# Weighing replacements in a minibinder for GreA

The target is transcription elongation factor GreA from Thermotogota.

Target sequence: MKKVRLTREGYEKLKKELEDLKRKFMYEISERIKEARELGDLSENSEYEAAKNEQGRVGSRIMEIEQILSNAEIIEDSEESDEVTLGKWVVIKNLDTGEEHKFRIVTPQEADFFAQKLSSDSPLGKSLLGRKVGDVVKVKAPSGVQRYQVIAVMNK

Starting binder sequence: GEESEEERQEAAQKVLDELFQKFYGTWLKLQKAEAEGKDPALAKKLKEDLMNQLPPVEDAYEAAYPGQ

Every structure and binding outcome here is a prediction from a modeled interface, not a measurement.

## p.Asp17Gln and p.Phe23Lys

Problem: Are p.Asp17Gln and p.Phe23Lys, both in the binder's first helix, expected to increase affinity?

Solution: No; a decrease is expected, so the starting sequence remains the working design. Asp17 forms a salt bridge with target Lys22, and Phe23 rests against target Phe25 and Ile29. The candidate cannot be placed reliably. A charge on that greasy patch is a plausible cause, but the two replacements are not separated.

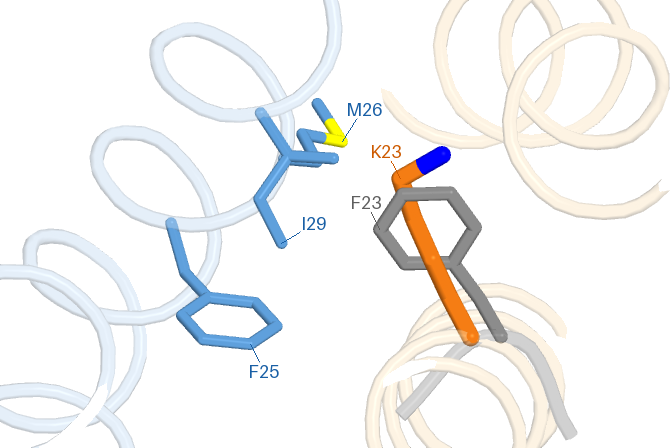
p.Phe23Lys laid onto the earlier pose, with the old side chain gray, the new one orange, and target Phe25, Met26 and Ile29 blue. The close-ups each come from a single predicted structure, whose polar contacts are dashed; the text follows the consensus of the predictions, so the two can differ.

## p.Tyr24Glu

Problem: Does p.Tyr24Glu, in the first helix, make a better or a worse binder?

Solution: A worse one is predicted. Tyr24 lies against target Phe25, Gly59 and Met63 and hydrogen-bonds to the Gly59 backbone. With glutamate, no dependable pose emerges, probably because a carboxylate suits this nonpolar surface poorly.

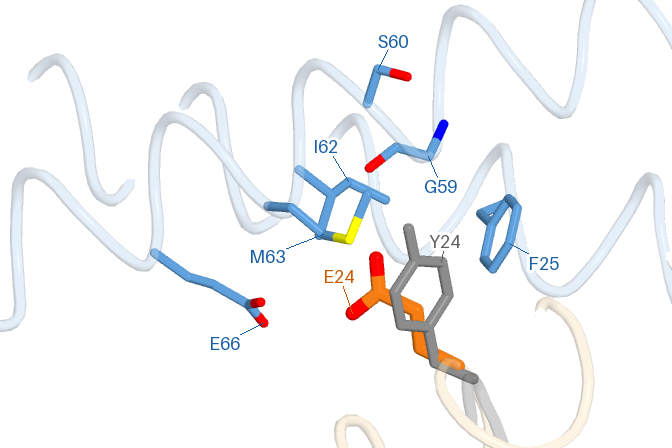
p.Tyr24Glu beside target Phe25, Gly59 and Met63.

## p.Asp17Asn

Problem: Suppose the first helix receives p.Asp17Asn. What happens to binding?

Solution: Predicted binding stays about the same, and the working design keeps Asp17. Aspartate pairs with target Lys22 but sits near the like-charged target Glu19, whereas asparagine hydrogen-bonds to Lys22. Giving up an attraction and a repulsion together may roughly cancel out.

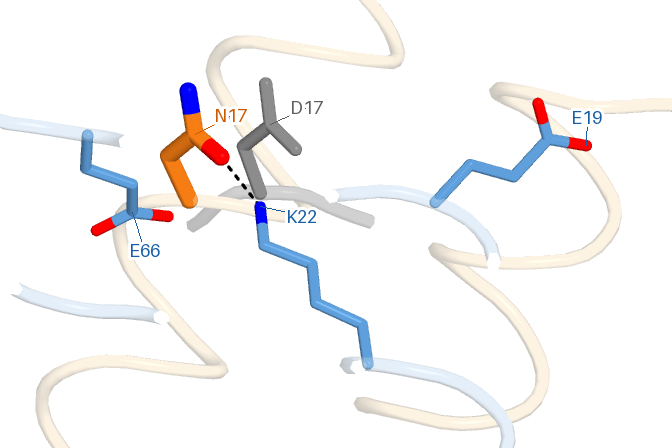
p.Asp17Asn with target Glu19, Lys22 and Glu66.

## p.Met51Glu and p.Tyr61Phe

Problem: Are p.Met51Glu and p.Tyr61Phe, in the second helix, worth making?

Solution: Probably, yes. A large gain in binding is predicted, and this candidate becomes the working design. Glu51 keeps methionine's contact with target Ile33 and adds packing and a salt bridge with target Arg37. Phe61 keeps tyrosine's contacts with target Arg23 and Met26 and also reaches Glu19. Either replacement, or both, could supply the gain.

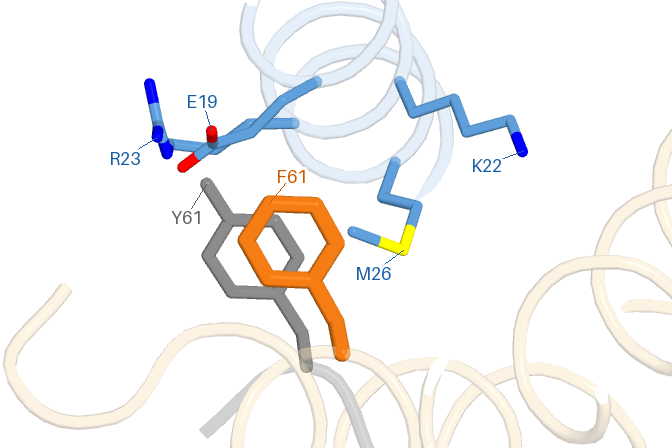
p.Tyr61Phe among target Glu19, Lys22, Arg23 and Met26.

## p.Glu51Phe

Problem: Is p.Glu51Phe expected to raise the binder's affinity?

Solution: No; a large decrease is expected. Phenylalanine still touches target Ile33 and Arg37 but cannot form the salt bridge. Although contacts elsewhere also change, this suggests that the negative charge facing Arg37 matters more than bulk.

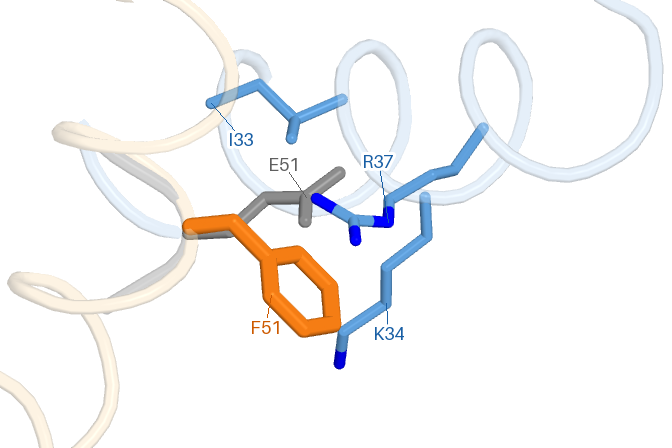
p.Glu51Phe near target Ile33, Lys34 and Arg37.

## p.Val57Gly

Problem: Would p.Val57Gly, in the second helix, leave the binder better or worse?

Solution: Worse, according to the prediction. Val57 sits against target Met26, while glycine only grazes target Tyr27 in a shifted pose. Binder Phe23 and Trp27 also lose touch with target Ile29, so valine may help seat the whole binder.

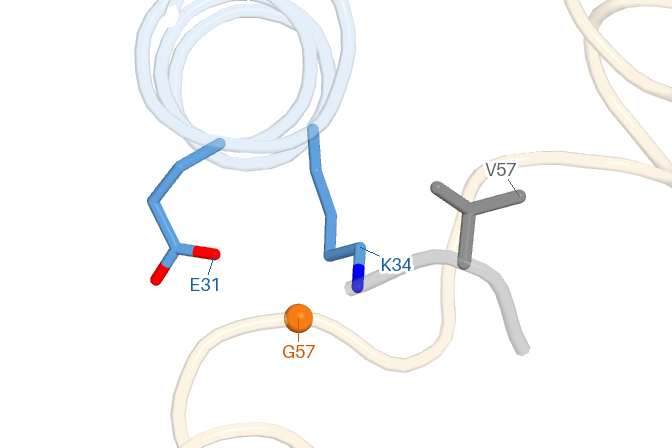
p.Val57Gly with target Glu31 and Lys34, the old binder laid onto the new pose.

## p.Phe20Gln

Problem: What happens to binding if p.Phe20Gln goes into the first helix?

Solution: Predicted binding falls sharply. Phe20 nestles among target Lys22, Phe25, Met26 and Ile62, and the glutamine candidate has no trustworthy pose. A flexible polar amide probably cannot stand in for the ring on this largely hydrophobic surface.

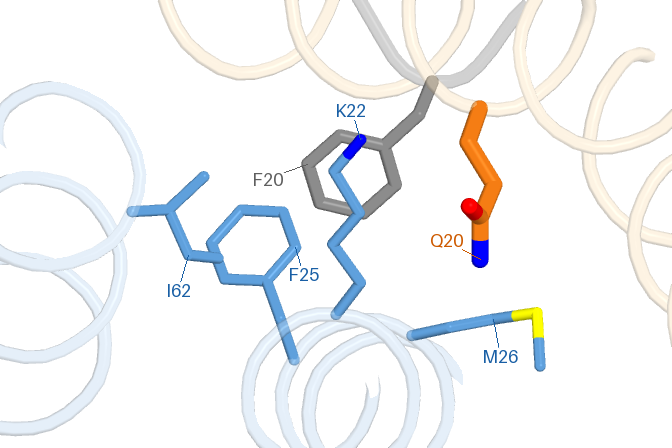
p.Phe20Gln among target Lys22, Phe25, Met26 and Ile62.

## p.Phe20Lys

Problem: Is p.Phe20Lys worth trying in the binder?

Solution: Probably not; binding is predicted to drop steeply. The ring's packing gives way to an uncertain placement. Lysine has a long hydrocarbon stem, but it would presumably bring a positive charge against nonpolar residues and target Lys22.

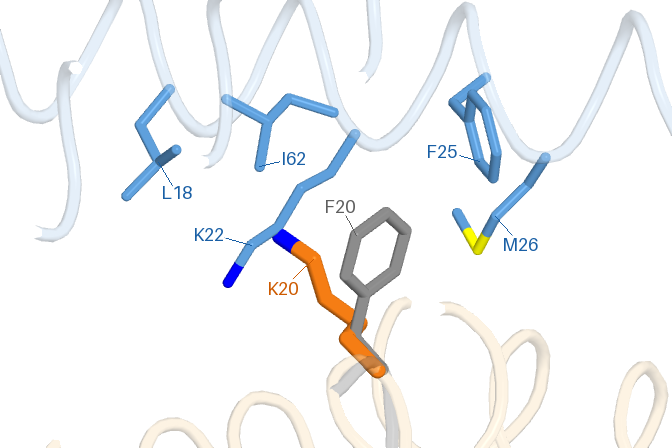
p.Phe20Lys laid onto the earlier pose, near target Leu18, Lys22, Phe25, Met26 and Ile62.

## p.Phe20Asp

Problem: Should we expect higher affinity from p.Phe20Asp?

Solution: No; a large loss is expected. Aspartate could in principle pair with target Lys22, yet the model finds no convincing arrangement. A nearby opposite charge apparently cannot make up for uncovering target Phe25, Met26 and Ile62.

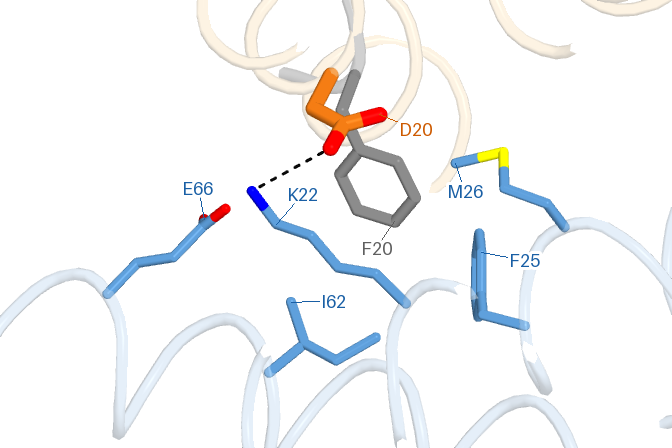
p.Phe20Asp with target Lys22, Phe25, Met26, Ile62 and Glu66.

## p.Tyr24Leu and p.Gln68Tyr

Problem: Do p.Tyr24Leu, in the first helix, and p.Gln68Tyr, in the terminal loop, make a better or a worse binder?

Solution: A much worse one is predicted. Leu24 retains target Phe25 and Met63 but loses Gly59. Position 68 trades hydrogen bonds to target Glu19 and Arg23 for one to Lys16 and packing against Arg23. A branched side chain may cover the glycine less well than a flat ring, but neither replacement can be blamed alone.

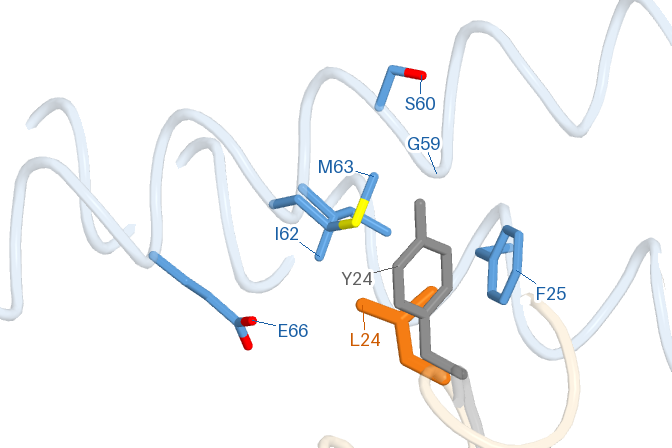
p.Tyr24Leu beside target Phe25, Gly59 and Met63.

## p.Phe20Tyr

Problem: If we introduce p.Phe20Tyr, how does binding respond?

Solution: Modeled binding decreases greatly. Tyrosine still meets target Lys22 and Phe25 but no longer Met26 or Ile62. Only a hydroxyl is added, so the site seems to need a fully nonpolar side chain, in keeping with the glutamine, lysine and aspartate results.

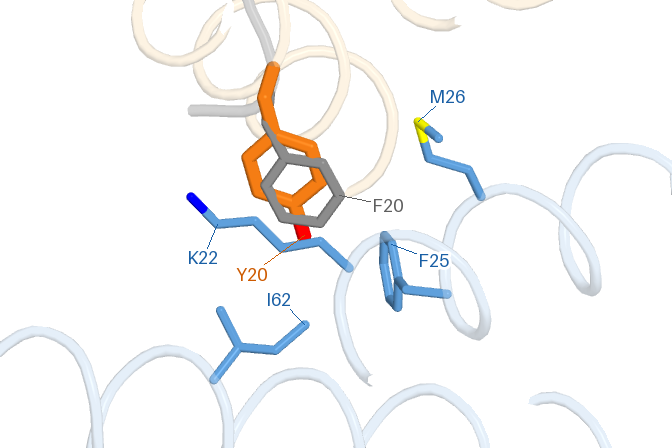
p.Phe20Tyr among target Lys22, Phe25, Met26 and Ile62.

## p.Phe23Gly

Problem: Would p.Phe23Gly, in the first helix, be worthwhile?

Solution: Probably not; a large fall in binding is predicted. Phe23 covers target Phe25 and Ile29, and without it the binder's position is unresolved. Glycine removes that packing and may also loosen the helix.

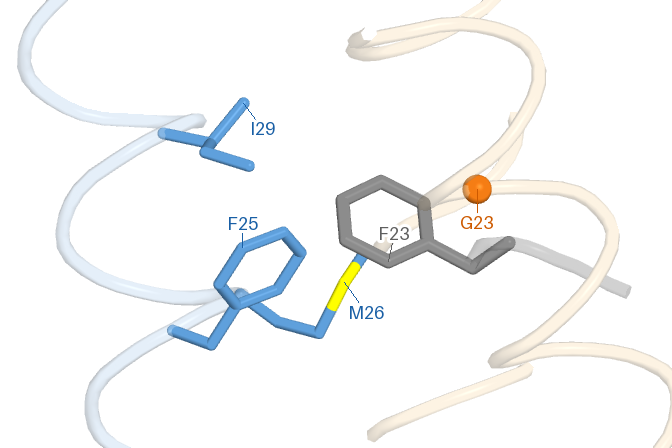
p.Phe23Gly facing target Phe25, Met26 and Ile29.

## p.Asp17Trp

Problem: Is p.Asp17Trp expected to strengthen binding?

Solution: No; weaker binding is expected. Tryptophan exchanges the salt bridge with target Lys22, and a like-charge approach to Glu66, for packing against Lys22, Met26 and Ile62. The binder also sits differently, so the bulky ring may gain its contacts at the expense of the overall fit.

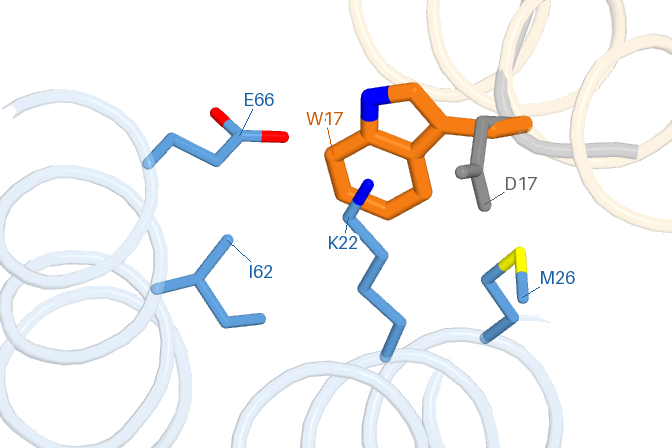
p.Asp17Trp with target Lys22, Met26, Ile62 and Glu66, the old binder laid onto the new pose.

## p.Lys47Met

Problem: Is the binder better or worse with p.Lys47Met in its second helix?

Solution: Better, by prediction, and Met47 joins the working design. Lysine merely brushes target Asp41, whereas methionine settles against target Ile33. An uncharged chain of similar length probably extends the hydrophobic interface.

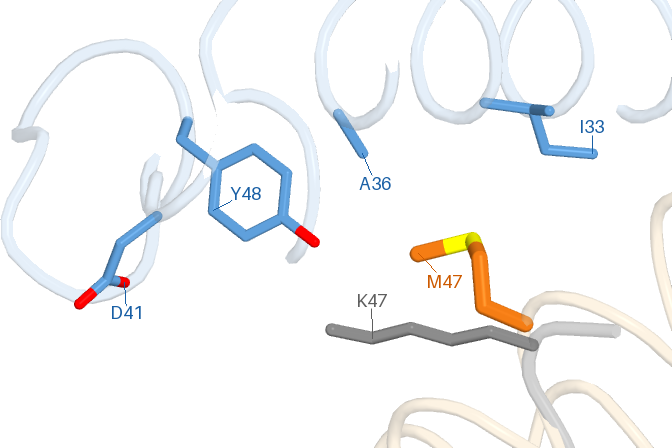
p.Lys47Met near target Ile33, Ala36, Asp41 and Tyr48.

## p.Leu50Phe and p.Phe61Ile

Problem: What happens to binding when the second helix takes both p.Leu50Phe and p.Phe61Ile?

Solution: Computed binding drops a long way. Leu50 only skims target Ile29 and Ile33, while Phe61 spans target Glu19, Lys22, Arg23 and Met26. The candidate yields no reliable pose, so contacts cannot tell us whether crowding at position 50 or lost reach at 61 is responsible.

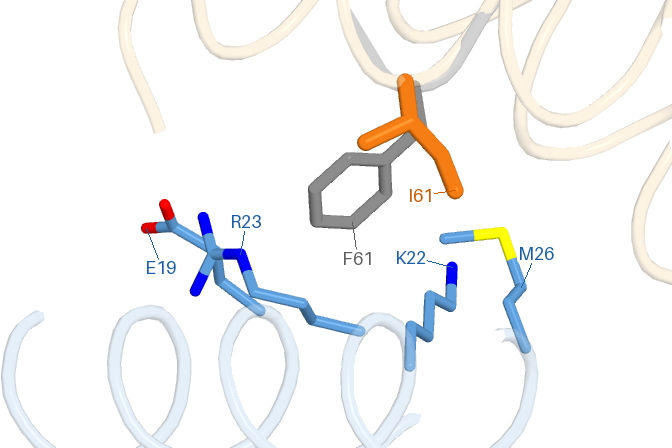
p.Phe61Ile laid onto the earlier pose, with target Glu19, Lys22, Arg23 and Met26.

## p.Tyr65Asn

Problem: Is p.Tyr65Asn, in the binder's terminal loop, worth it?

Solution: Not for binding; little change is expected, and Tyr65 stays. Both side chains lean on target Glu19, which suggests that this contact does not require a ring.

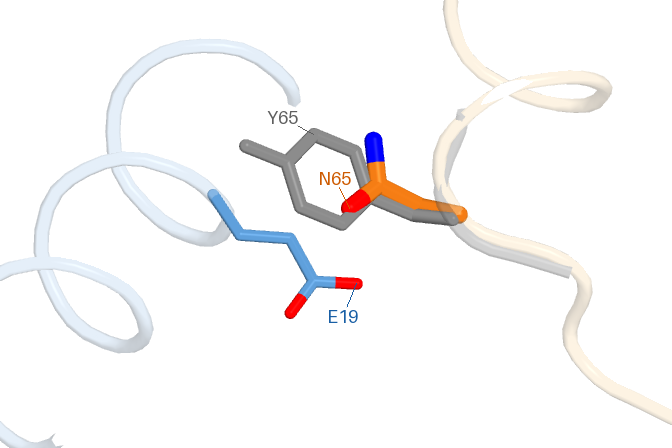
p.Tyr65Asn beside target Glu19, the old binder laid onto the new pose.

## p.Tyr24Phe

Problem: Is p.Tyr24Phe, in the first helix, expected to increase affinity?

Solution: Yes, an increase is expected, and the working design adopts it. Phe24 keeps target Phe25, Gly59 and Met63 and adds Ile62. Binder Trp27, Leu28 and Met47 gain contacts with target Gly59, Met63 and Arg32, respectively, while binder Asp17 loses both its salt bridge and its like-charge contact. Tyrosine's hydrogen bond to Gly59 is already absent before this replacement, so removing the hydroxyl may allow closer packing at little cost.

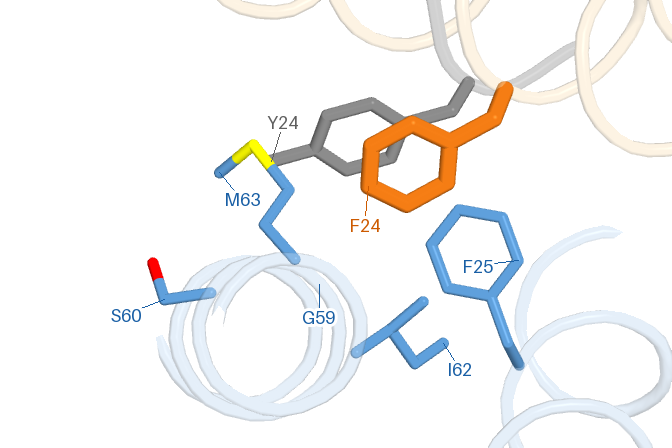
p.Tyr24Phe beside target Phe25, Gly59, Ile62 and Met63.

## The resulting design

The best design carries p.Tyr24Phe, p.Lys47Met, p.Met51Glu and p.Tyr61Phe. It is predicted to bind far better than the start, with a confidently modeled interface.

Final sequence: GEESEEERQEAAQKVLDELFQKFFGTWLKLQKAEAEGKDPALAKKLMEDLENQLPPVEDAFEAAYPGQ

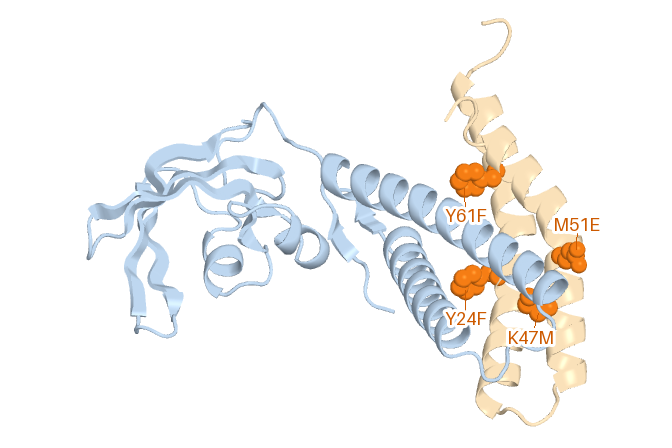
The final complex, with the target pale blue, the binder pale orange and side chains that differ from the start as orange spheres.

## What this target wants from a binder

The predictions favor an aromatic cluster around target Phe25, built from binder Phe20, Phe23, Phe24 and Trp27, though Trp27 is never varied. Phenylalanine beats every alternative tried at 20, 23 and 24, including tyrosine at 20 and 24.

On the second helix, they favor methionine at 47 against target Ile33, glutamate at 51 opposite target Arg37, and valine at 57 against target Met26. Binder Phe61 packs broadly, but its own contribution is not isolated. Positions 17 and 65 each accept asparagine with little predicted change.

The predictions argue against polar or charged groups in the aromatic cluster, glycine at 23 or 57, tryptophan at 17, and trading the salt bridge at 51 for hydrophobic bulk.